Substitutions in a minibinder against ribose 5-phosphate isomerase B

The target was ribose 5-phosphate isomerase B from the Bacteroidota/Chlorobiota group.

Target sequence, possibly a single domain of the protein: MAKKLISELTVKEAAKKGQKSIAVTPDTIVTTAARDAARSLKIDIVPSTEIKPEIKKQDSSEQSKKVAYHGTLVIGSDHGGYQLKEQLKPFIETLGFTVMDIGTTTEEACDYPDYAFAVAKLVSTGDASRGIMIDSVGVASAMVANKIPGIRAAACQCEFAAQSSREHNDANVLTIGGKITGLELAKSIVRIWLTTEFTAGRHQKRVDKISEIDIKLRKA

Starting minibinder sequence: MRRRLRRRLRRLRRRRRRVLRRVREIYRFLKPDFGGPDIKFYRNLIRNVRKTFRKYRRRILRQ

A model of the two together, with the target as the first chain:
């Protein structure tokens, strides 16, 4: 049996039918565009109630140990970001995330667009909830990531940018420059970025305009 | 307790399989002609995904 996929189209069709929710299982893939559309159209993505009676709900003690994020963080770098990526991985794990490191694996020269694409694609498809890409300066990888549907990549050079990118812009990919960012500043940026929630409210309208531009350009 | 554990491990294996399929799609998209990433890029992605899912498995088994 093919696994159920929730795409942007799936959400829009549910809205046309007047549905207020879409049921999912742990195996359901929800793309980034689908999550954005569901939020904008006020459709709840909720767990299925098909759990068998002998399969009990997870006890509250197990839930108290889970990180609020509840997903995989994908991280990548080119050679210029390699050392910082390796230093950040254990720190990110102390924040409660499981890190999927997609490379690079050495300091040998490589092409940042390949790794930035892989990071952004895994976020876009819903295989990871957040992505971090590190190249030499952090700028070019954000350019690459922002070409992928559903991605809002932010190059952050300071804590205030990291906080704002999350609170106001709902960024889902962070880029950092490994040649220009010291380890302690990078840890501070990453901690803030991974622990700051999107405020929504008046900022939702502006994020929706970003999403609309993305949608319209794909149809063109 | 054992049944809950088996269900979590099955869900984890399905997630891993899904991510590995995605990695193949990423590589094929980037390598249509010359100038794209080489096979080492693909091998490293696969290896790192498997390493990540081994960590998830270990966390589940400790609970």
């Amino acid at each position: 049996m093919a696994k159920k996929l929730i795409s942007e189209l799936t959400v829009k069709e549910a809205a046309k039918k007047g549905q207020k929710s879409i049921a999912v299982t742990p195996d359901t893939i929800v793309t980034t565009a689908a999550r954005d559309a569901a939020r904008s159209l006020k459709i709840d993505i909720v767990p299925s109630t098909e759990i068998k009676p002998e399969i009990k709900k997870q006890d509250s003690s197990e839930q108290s140990k889970k990180v609020a994020y509840h997903g995989t963080l994908v991280i990548g770098s080119d050679h210029g970001g390699y050392q910082l990526k390796e230093q950040l991985k254990p720190f990110i794990e102390t924040l409660g995330f499981t890190v999927m490191d997609i490379g690079t694996t050495t300091e040998e020269a490589c092409d940042y667009p390949d790794y930035a694409f892989a990071v952004a694609k895994l976020v876009s498809t819903g295989d990871a909830s957040r992505g971090i890409m590190i190249d030499s300066v952090g700028v070019a990888s954000a350019m690459v990531a922002n070409k992928i549907p559903g991605i809002r990549a932010a190059a952050c050079q300071c804590e205030f940018a990291a906080q704002s990118s999350r609170e106001h812009n709902d960024a889902n990919v962070l880029t950092i420059g490994g040649k220009i960012t010291g380890l302690e500043l990078a840890k501070s940026i990453v901690r803030i970025w991974l622990t700051t929630e999107f405020t929504a409210g008046r900022h939702q309208k502006r994020v929706d305009k970003i999403s609309e531009i993305d949608i319209k350009l794909r149809k063109a | 307790m054992r049944r809950r554990l088996r269900r979590r491990l099955r869900r984890l294996r399905r997630r891993r399989r899904r991510v590995l399929r995605r990695v193949r799609e990423i590589y094929r998209f980037l390598k249509p002609d010359f100038g794209g990433p080489d096979i080492k890029f693909y091998r490293n992605l696969i290896r790192n995904v498997r390493k990540t899912f081994r960590k998830y498995r270990r966390r589940i088994l400790r609970q």

All structures and binding effects described here were inferred by computation, and none was measured.

The first variant carried p.Arg15His in the binder's first helix, where the arginine had hydrogen-bonded to target Thr72. It outperformed the starting design in silico and became the baseline, the design on which further substitutions were made. His15 lay against Thr72 and hydrogen-bonded to the backbone of target Asp127, while binder Tyr56 gained a hydrogen bond to target Glu93. The compact ring probably suited this spot by offering both a packing surface and a well-placed polar nitrogen.

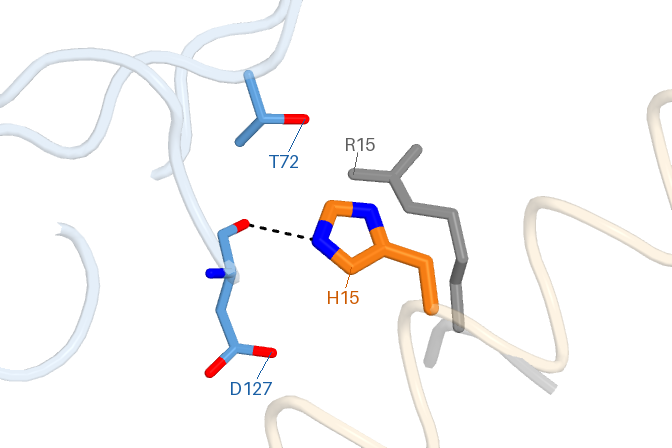
The p.Arg15His substitution beside target Thr72 and Asp127, with the old side chain gray, the new one orange and target residues blue. Throughout, dashed lines are the polar contacts of just the one model drawn; some don't hold up in repeat predictions, and the text doesn't count them.

In the second helix, p.Thr52Ile replaced a threonine that rested on target Met100. The change was computed to be strongly unfavorable. Ile52 spread across target Thr98, Val99 and Met100, but the binder shifted. Although the second helix picked up other contacts, binder His15 lost its hold on Thr72 and Asp127, and binder Phe41 left target Asp114. The extra bulk seemed to fit against this strand only at the expense of the wider interface.

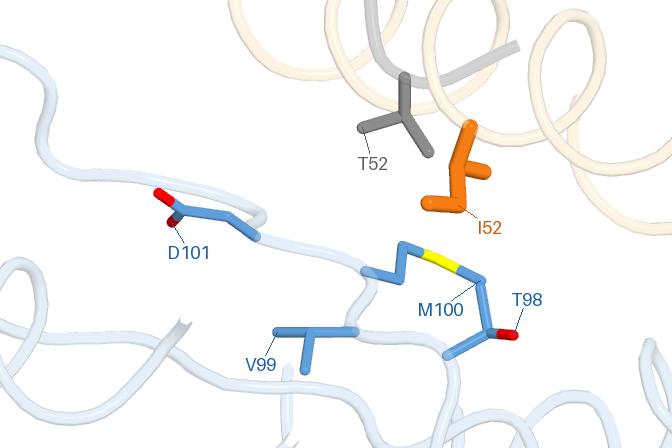
The p.Thr52Ile substitution with target Thr98, Val99, Met100 and Asp101.

The substitution p.Arg28Glu reversed the charge at a first-helix position with no persistent target contact. Its computed effect was neutral, and it was not kept. The glutamate also stayed clear of the target, which probably explained the tolerance.

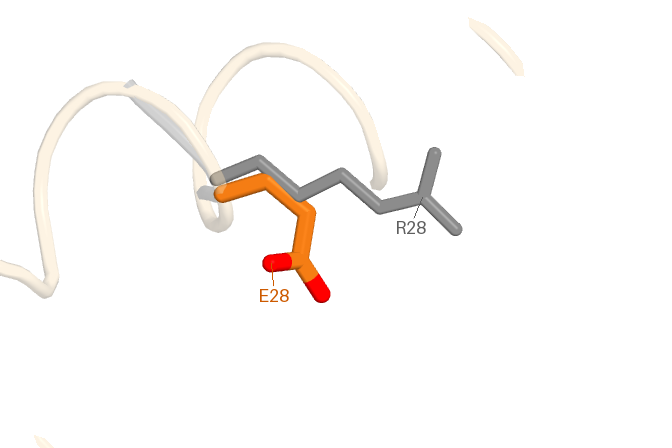
The p.Arg28Glu substitution, with no target residue near enough to be drawn.

Next came p.Leu30Tyr, at a first-helix leucine that sat against Asp114 and Phe117 on a target helix. This variant underperformed the baseline in silico. Tyr30 kept Phe117 but lost Asp114, suggesting that a large, flat ring could not settle where the leucine had.

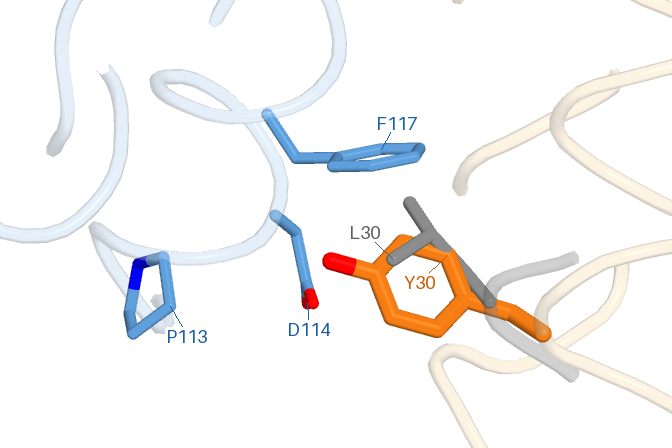
The p.Leu30Tyr substitution near target Pro113, Asp114 and Phe117, with the old binder laid onto the new pose.

Another variant combined p.Leu30Phe, at the same leucine, with p.Tyr56Glu in the second helix. Tyr56 had lain on target Thr98 and hydrogen-bonded to target Glu93 and the Val99 backbone. The pair was computed to be unfavorable. Phe30 touched only Phe117, and Glu56 only Thr98, through packing and a hydrogen bond. Binder Phe53 settled onto target Met100, but binder Arg59 lost its salt bridge to Glu93. A new carboxylate near Glu93 may have upset that polar network, though either substitution could have borne the cost.

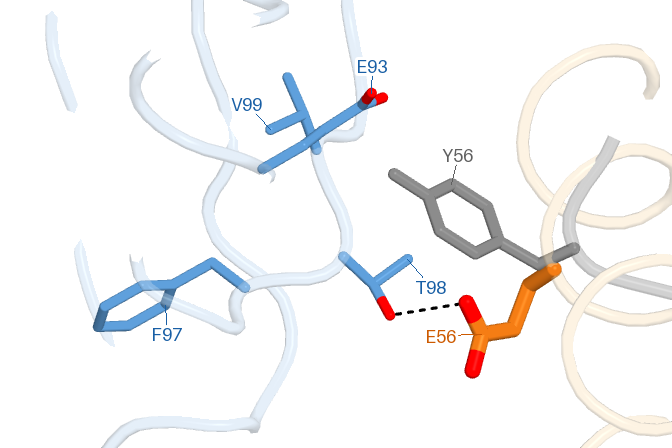
The p.Tyr56Glu substitution with target Glu93, Phe97, Thr98 and Val99.

With p.Leu30Ile, the leucine spanning target Asp114 and Phe117 was exchanged for its isomer. The variant underperformed in silico. Ile30 held only Phe117, and a new contact between binder Arg22 and target Lys121 did not compensate. Since size and hydrophobicity were essentially unchanged, side-chain shape was the likely issue.

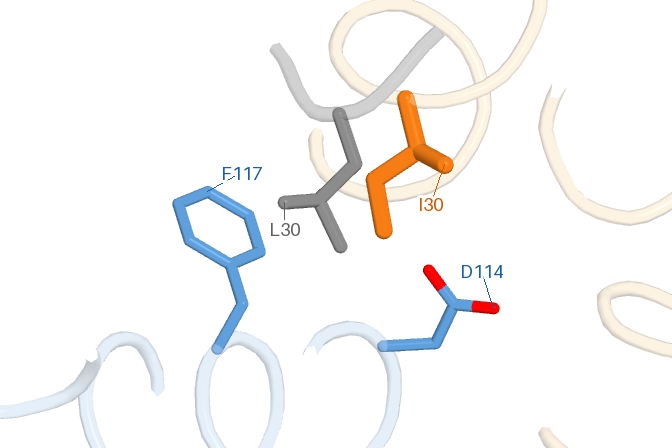
The p.Leu30Ile substitution beside target Asp114 and Phe117.

One turn earlier, p.Ile26Leu altered a residue nestled against target Phe117, Ala118 and Lys121. This was computed to be unfavorable. Leu26 no longer touched Ala118, and binder Leu30 slipped off target Asp114. Isoleucine, which branches close to the backbone, probably filled the space over the small alanine better.

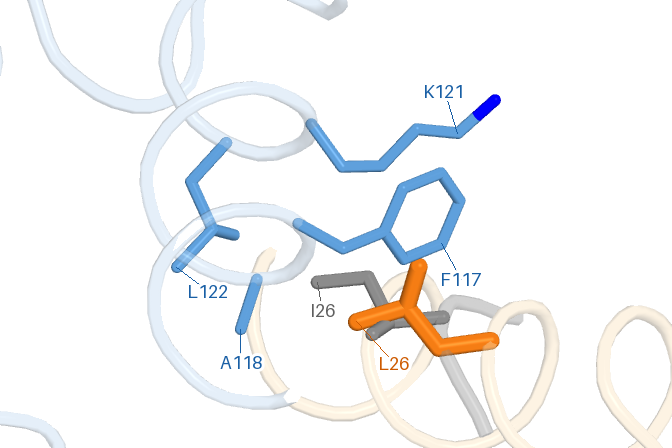
The p.Ile26Leu substitution with target Phe117, Ala118, Lys121 and Leu122.

The second helix then received p.Asn48Arg and p.Phe53Tyr together. Asn48 had leaned on target Ile102 and hydrogen-bonded to its backbone, whereas Phe53 only grazed target Met100. In silico, the combination underperformed the baseline. Tyr53 rested on Met100, and Arg48 touched target Asp101, Ile102 and Thr105, forming a salt bridge and a backbone hydrogen bond with Asp101. The arginine also approached target Lys89, so repulsion may have offset these gains, although its effect was not isolated.

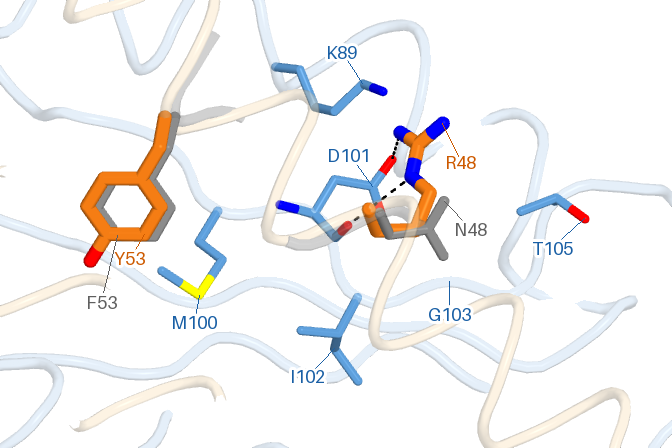
The p.Asn48Arg and p.Phe53Tyr substitutions with target Lys89, Met100, Asp101, Ile102 and Thr105.

The pair p.Leu45Arg and p.Asn48His changed two second-helix residues that both lay against target Ile102. It was computed to be highly unfavorable. The binder could not be placed reliably on the target, so there were no new contacts to interpret. Putting a charge against a hydrophobic side chain was a plausible cause, but the histidine may also have contributed.

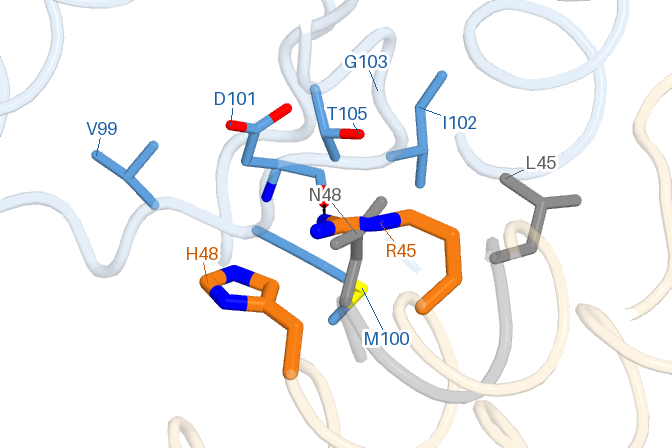
The p.Leu45Arg and p.Asn48His substitutions with target Val99 through Gly103 and Thr105.

In the following variant, p.Pro37Glu replaced a loop proline that touched target Asp114, and p.Tyr56Trp replaced the tyrosine engaging target Glu93, Thr98 and Val99. The design underperformed in silico. Glu37 made no lasting contact, and Trp56 lay on target Thr72 and Thr98 without the tyrosine's hydrogen bonds. Binder Lys31 gained a salt bridge to Asp114, and binder Asn48 met target Asp101. The lost hydrogen bonds, or an acid replacing the proline beside Asp114, could have outweighed those additions.

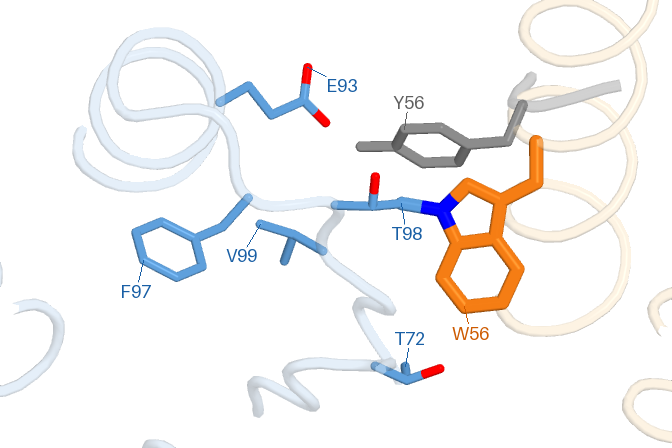
The p.Tyr56Trp substitution with target Thr72, Glu93, Phe97, Thr98 and Val99.

Back in the first helix, p.Arg22Leu was paired with p.Leu30Val. Arg22 had stretched along target Leu122 and Thr125, hydrogen-bonding to the threonine and forming a salt bridge with target Asp127, while Leu30 touched target Asp114 and Phe117. This variant underperformed by a wide margin in silico. Val30 retained both of the leucine's partners, but Leu22 merely touched Thr125. Binder His15 also left target Thr72, while binder Phe53 gained target Met100. The contacts pointed toward the missing arginine, without clearing the valine.

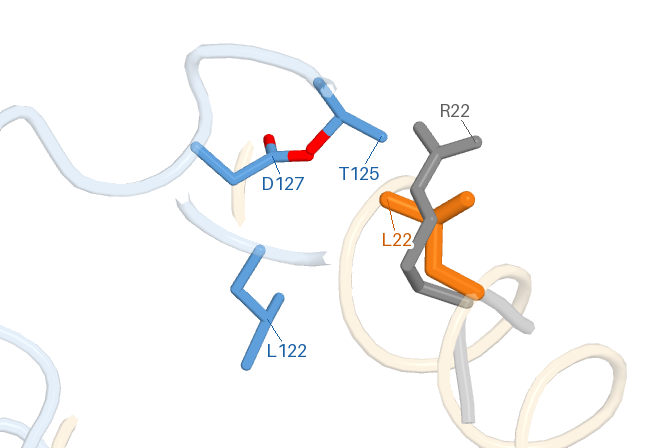
The p.Arg22Leu substitution with target Leu122, Thr125 and Asp127.

Then p.Arg14Pro, at a first-helix position without a stable target contact in the baseline, was combined with p.Pro37Glu, at the proline beside target Asp114. The result was computed to be strongly unfavorable. Neither new residue engaged the target. Binder His15 lost target Thr72, and binder Asn48 moved from target Ile102 to the Asp101 backbone. Binder Lys31 and Val49 gained contacts with target Asp114 and Met100, respectively. Proline lacks the amide hydrogen that a helix needs and may have distorted the turn carrying His15, though the loop change could have added to the damage.

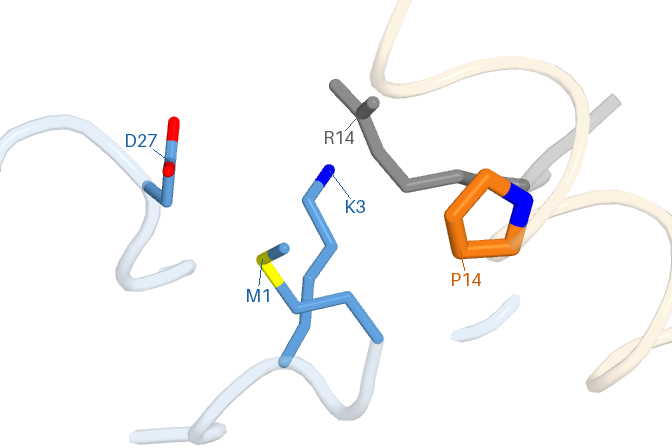
The p.Arg14Pro substitution with target Met1, Lys3 and Asp27.

Near the end of the second helix, p.Arg59Ser shortened a residue that formed a salt bridge with target Glu93. It underperformed in silico. Ser59 did not engage the target, and binder Tyr56 lost its hydrogen bonds to Glu93 and the target Val99 backbone. A salt bridge from binder Lys40 to target Glu108 did not make up the difference. Arg59 thus appeared to help position Tyr56 as well as to supply charge.

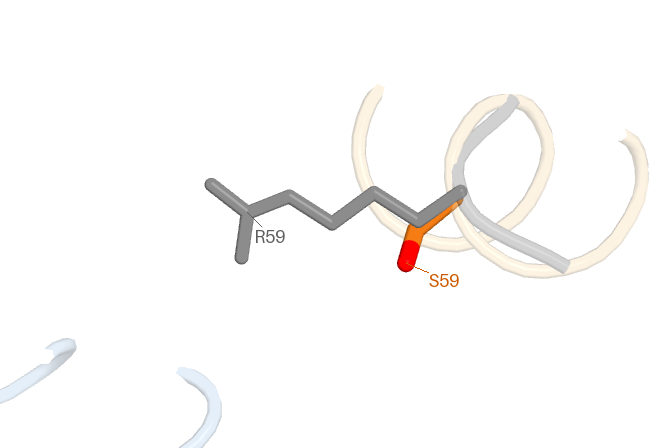
The p.Arg59Ser substitution, with the old binder laid onto the new pose and no target residue near enough to be drawn.

The substitutions p.Arg18Ser and p.Phe29Asp were made together in the first helix. Binder Arg18 had touched target Ile29 and paired with target Asp127, and binder Phe29 had rested on target Phe117. The variant outperformed the baseline in silico and replaced it, so both changes were carried forward with His15. Ser18 hydrogen-bonded to Asp127, while Asp29 stayed against Phe117 and added a salt bridge to target Lys121. That charge pair was a plausible source of the gain, but neither substitution was tested alone.

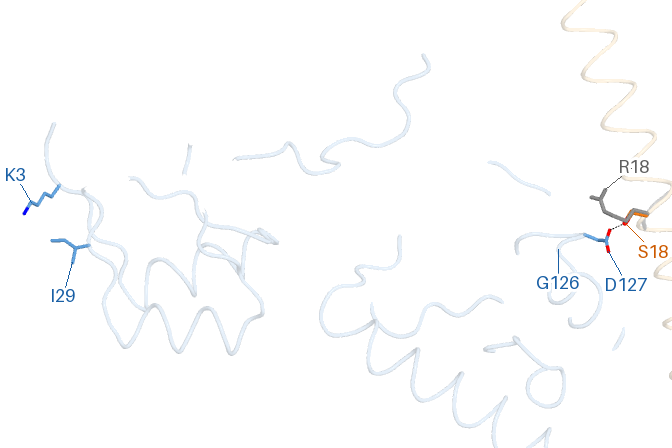
The p.Arg18Ser substitution with target Lys3, Ile29, Gly126 and Asp127.

On this new baseline, p.Ile26Val was combined with p.Leu30Gln. Ile26 had contacted target Phe117, Ala118, Lys121 and Leu122, and Leu30 still spanned target Asp114 and Phe117. Together they were computed to be highly unfavorable. Val26 fell short of Leu122, and Gln30 kept Phe117 while hydrogen-bonding to Asp114. Thinning the hydrophobic patch at neighboring turns probably cost more than a hydrogen bond could repay.

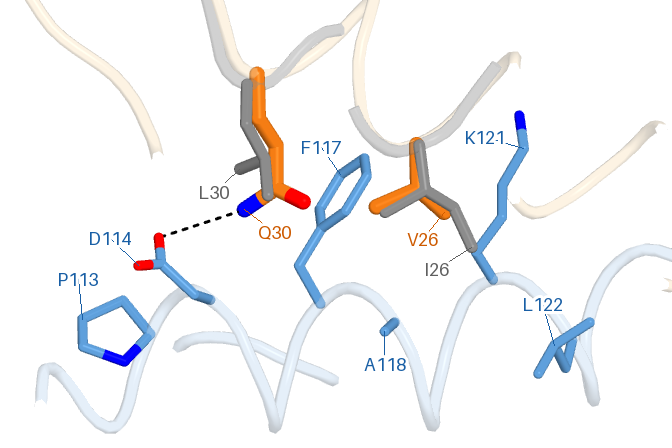
The p.Ile26Val and p.Leu30Gln substitutions with target Asp114, Phe117, Ala118, Lys121 and Leu122.

The substitution p.Leu30Ile was tried again, now beside binder Asp29, at the leucine touching target Asp114 and Phe117. It underperformed this baseline in silico too. Ile30 again lost Asp114, supporting the inference that leucine's shape mattered in either background.

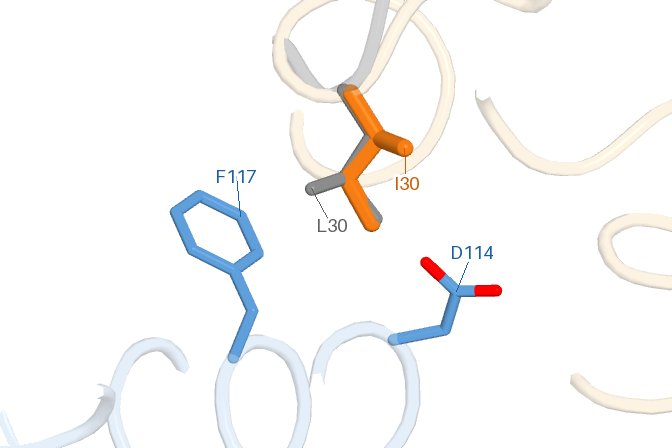
The p.Leu30Ile substitution near target Asp114 and Phe117, with the old binder laid onto the new pose.

With p.Arg21Ala, a first-helix arginine that had no regular partner on the target was trimmed back. The variant performed about as well as the baseline in silico and was not adopted. Ala21 likewise made no lasting contact, consistent with a position outside the interface.

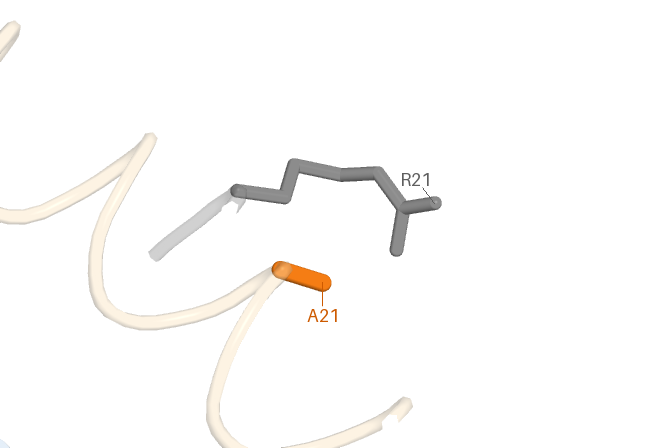
The p.Arg21Ala substitution, with no target residue close enough to be shown.

The substitution p.His15Asn replaced the ring that lay on target Thr72 and hydrogen-bonded to the target Asp127 backbone. It was computed to be strongly unfavorable. Asn15 kept neither interaction, and farther along the helix binder Leu30 lost target Asp114. A small amide apparently lacked the reach and surface to anchor this part of the helix.

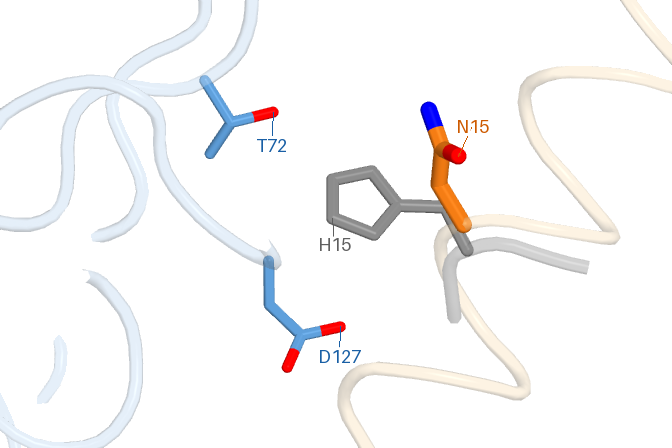
The p.His15Asn substitution beside target Thr72 and Asp127.

The best design overall carried p.Arg15His, p.Arg18Ser and p.Phe29Asp. It far outperformed the starting design in silico, and its interface was predicted with confidence.

Final minibinder sequence: MRRRLRRRLRRLRRHRRSVLRRVREIYRDLKPDFGGPDIKFYRNLIRNVRKTFRKYRRRILRQ

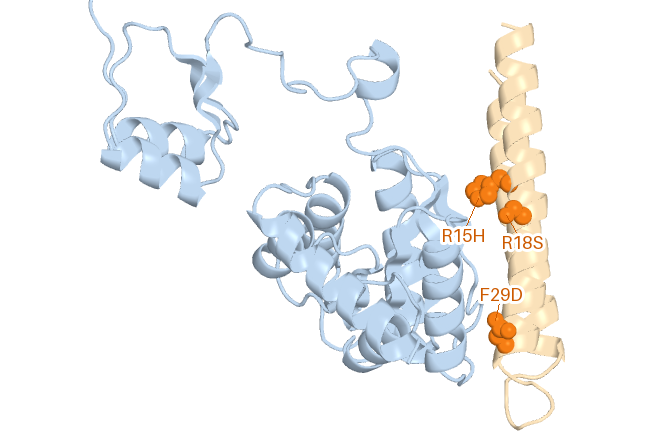
The whole final complex, with the target pale blue, the binder pale orange and the side chains that differ from the start shown as orange spheres.

On the binder's first helix, the predictions favored histidine at 15 against target Thr72 and Asp127, and isoleucine at 26 and leucine at 30 against the target helix from Asp114 to Leu122. Around these, the best design placed Ser18, Val19 and Arg22 at target Asp127, and Asp29 opposite target Lys121. Positions 18, 22 and 29 were changed only in pairs, and 19 was never varied.

On the second helix, the predictions favored a small threonine at 52 over target Met100 and an arginine at 59 reaching target Glu93. Paired substitutions gave weaker support for keeping binder Tyr56 in that polar network, binder Leu45 and Asn48 on target Ile102, and the binder's loop Pro37 on target Asp114. The predictions disfavored extra bulk at 52, aromatic rings at 30, swaps between leucine and isoleucine at 26 or 30, and shorter side chains at 15 or 59. They also argued, less directly, against a proline in the first helix and arginines facing target Ile102, whereas binder positions 21 and 28 tolerated the changes tried.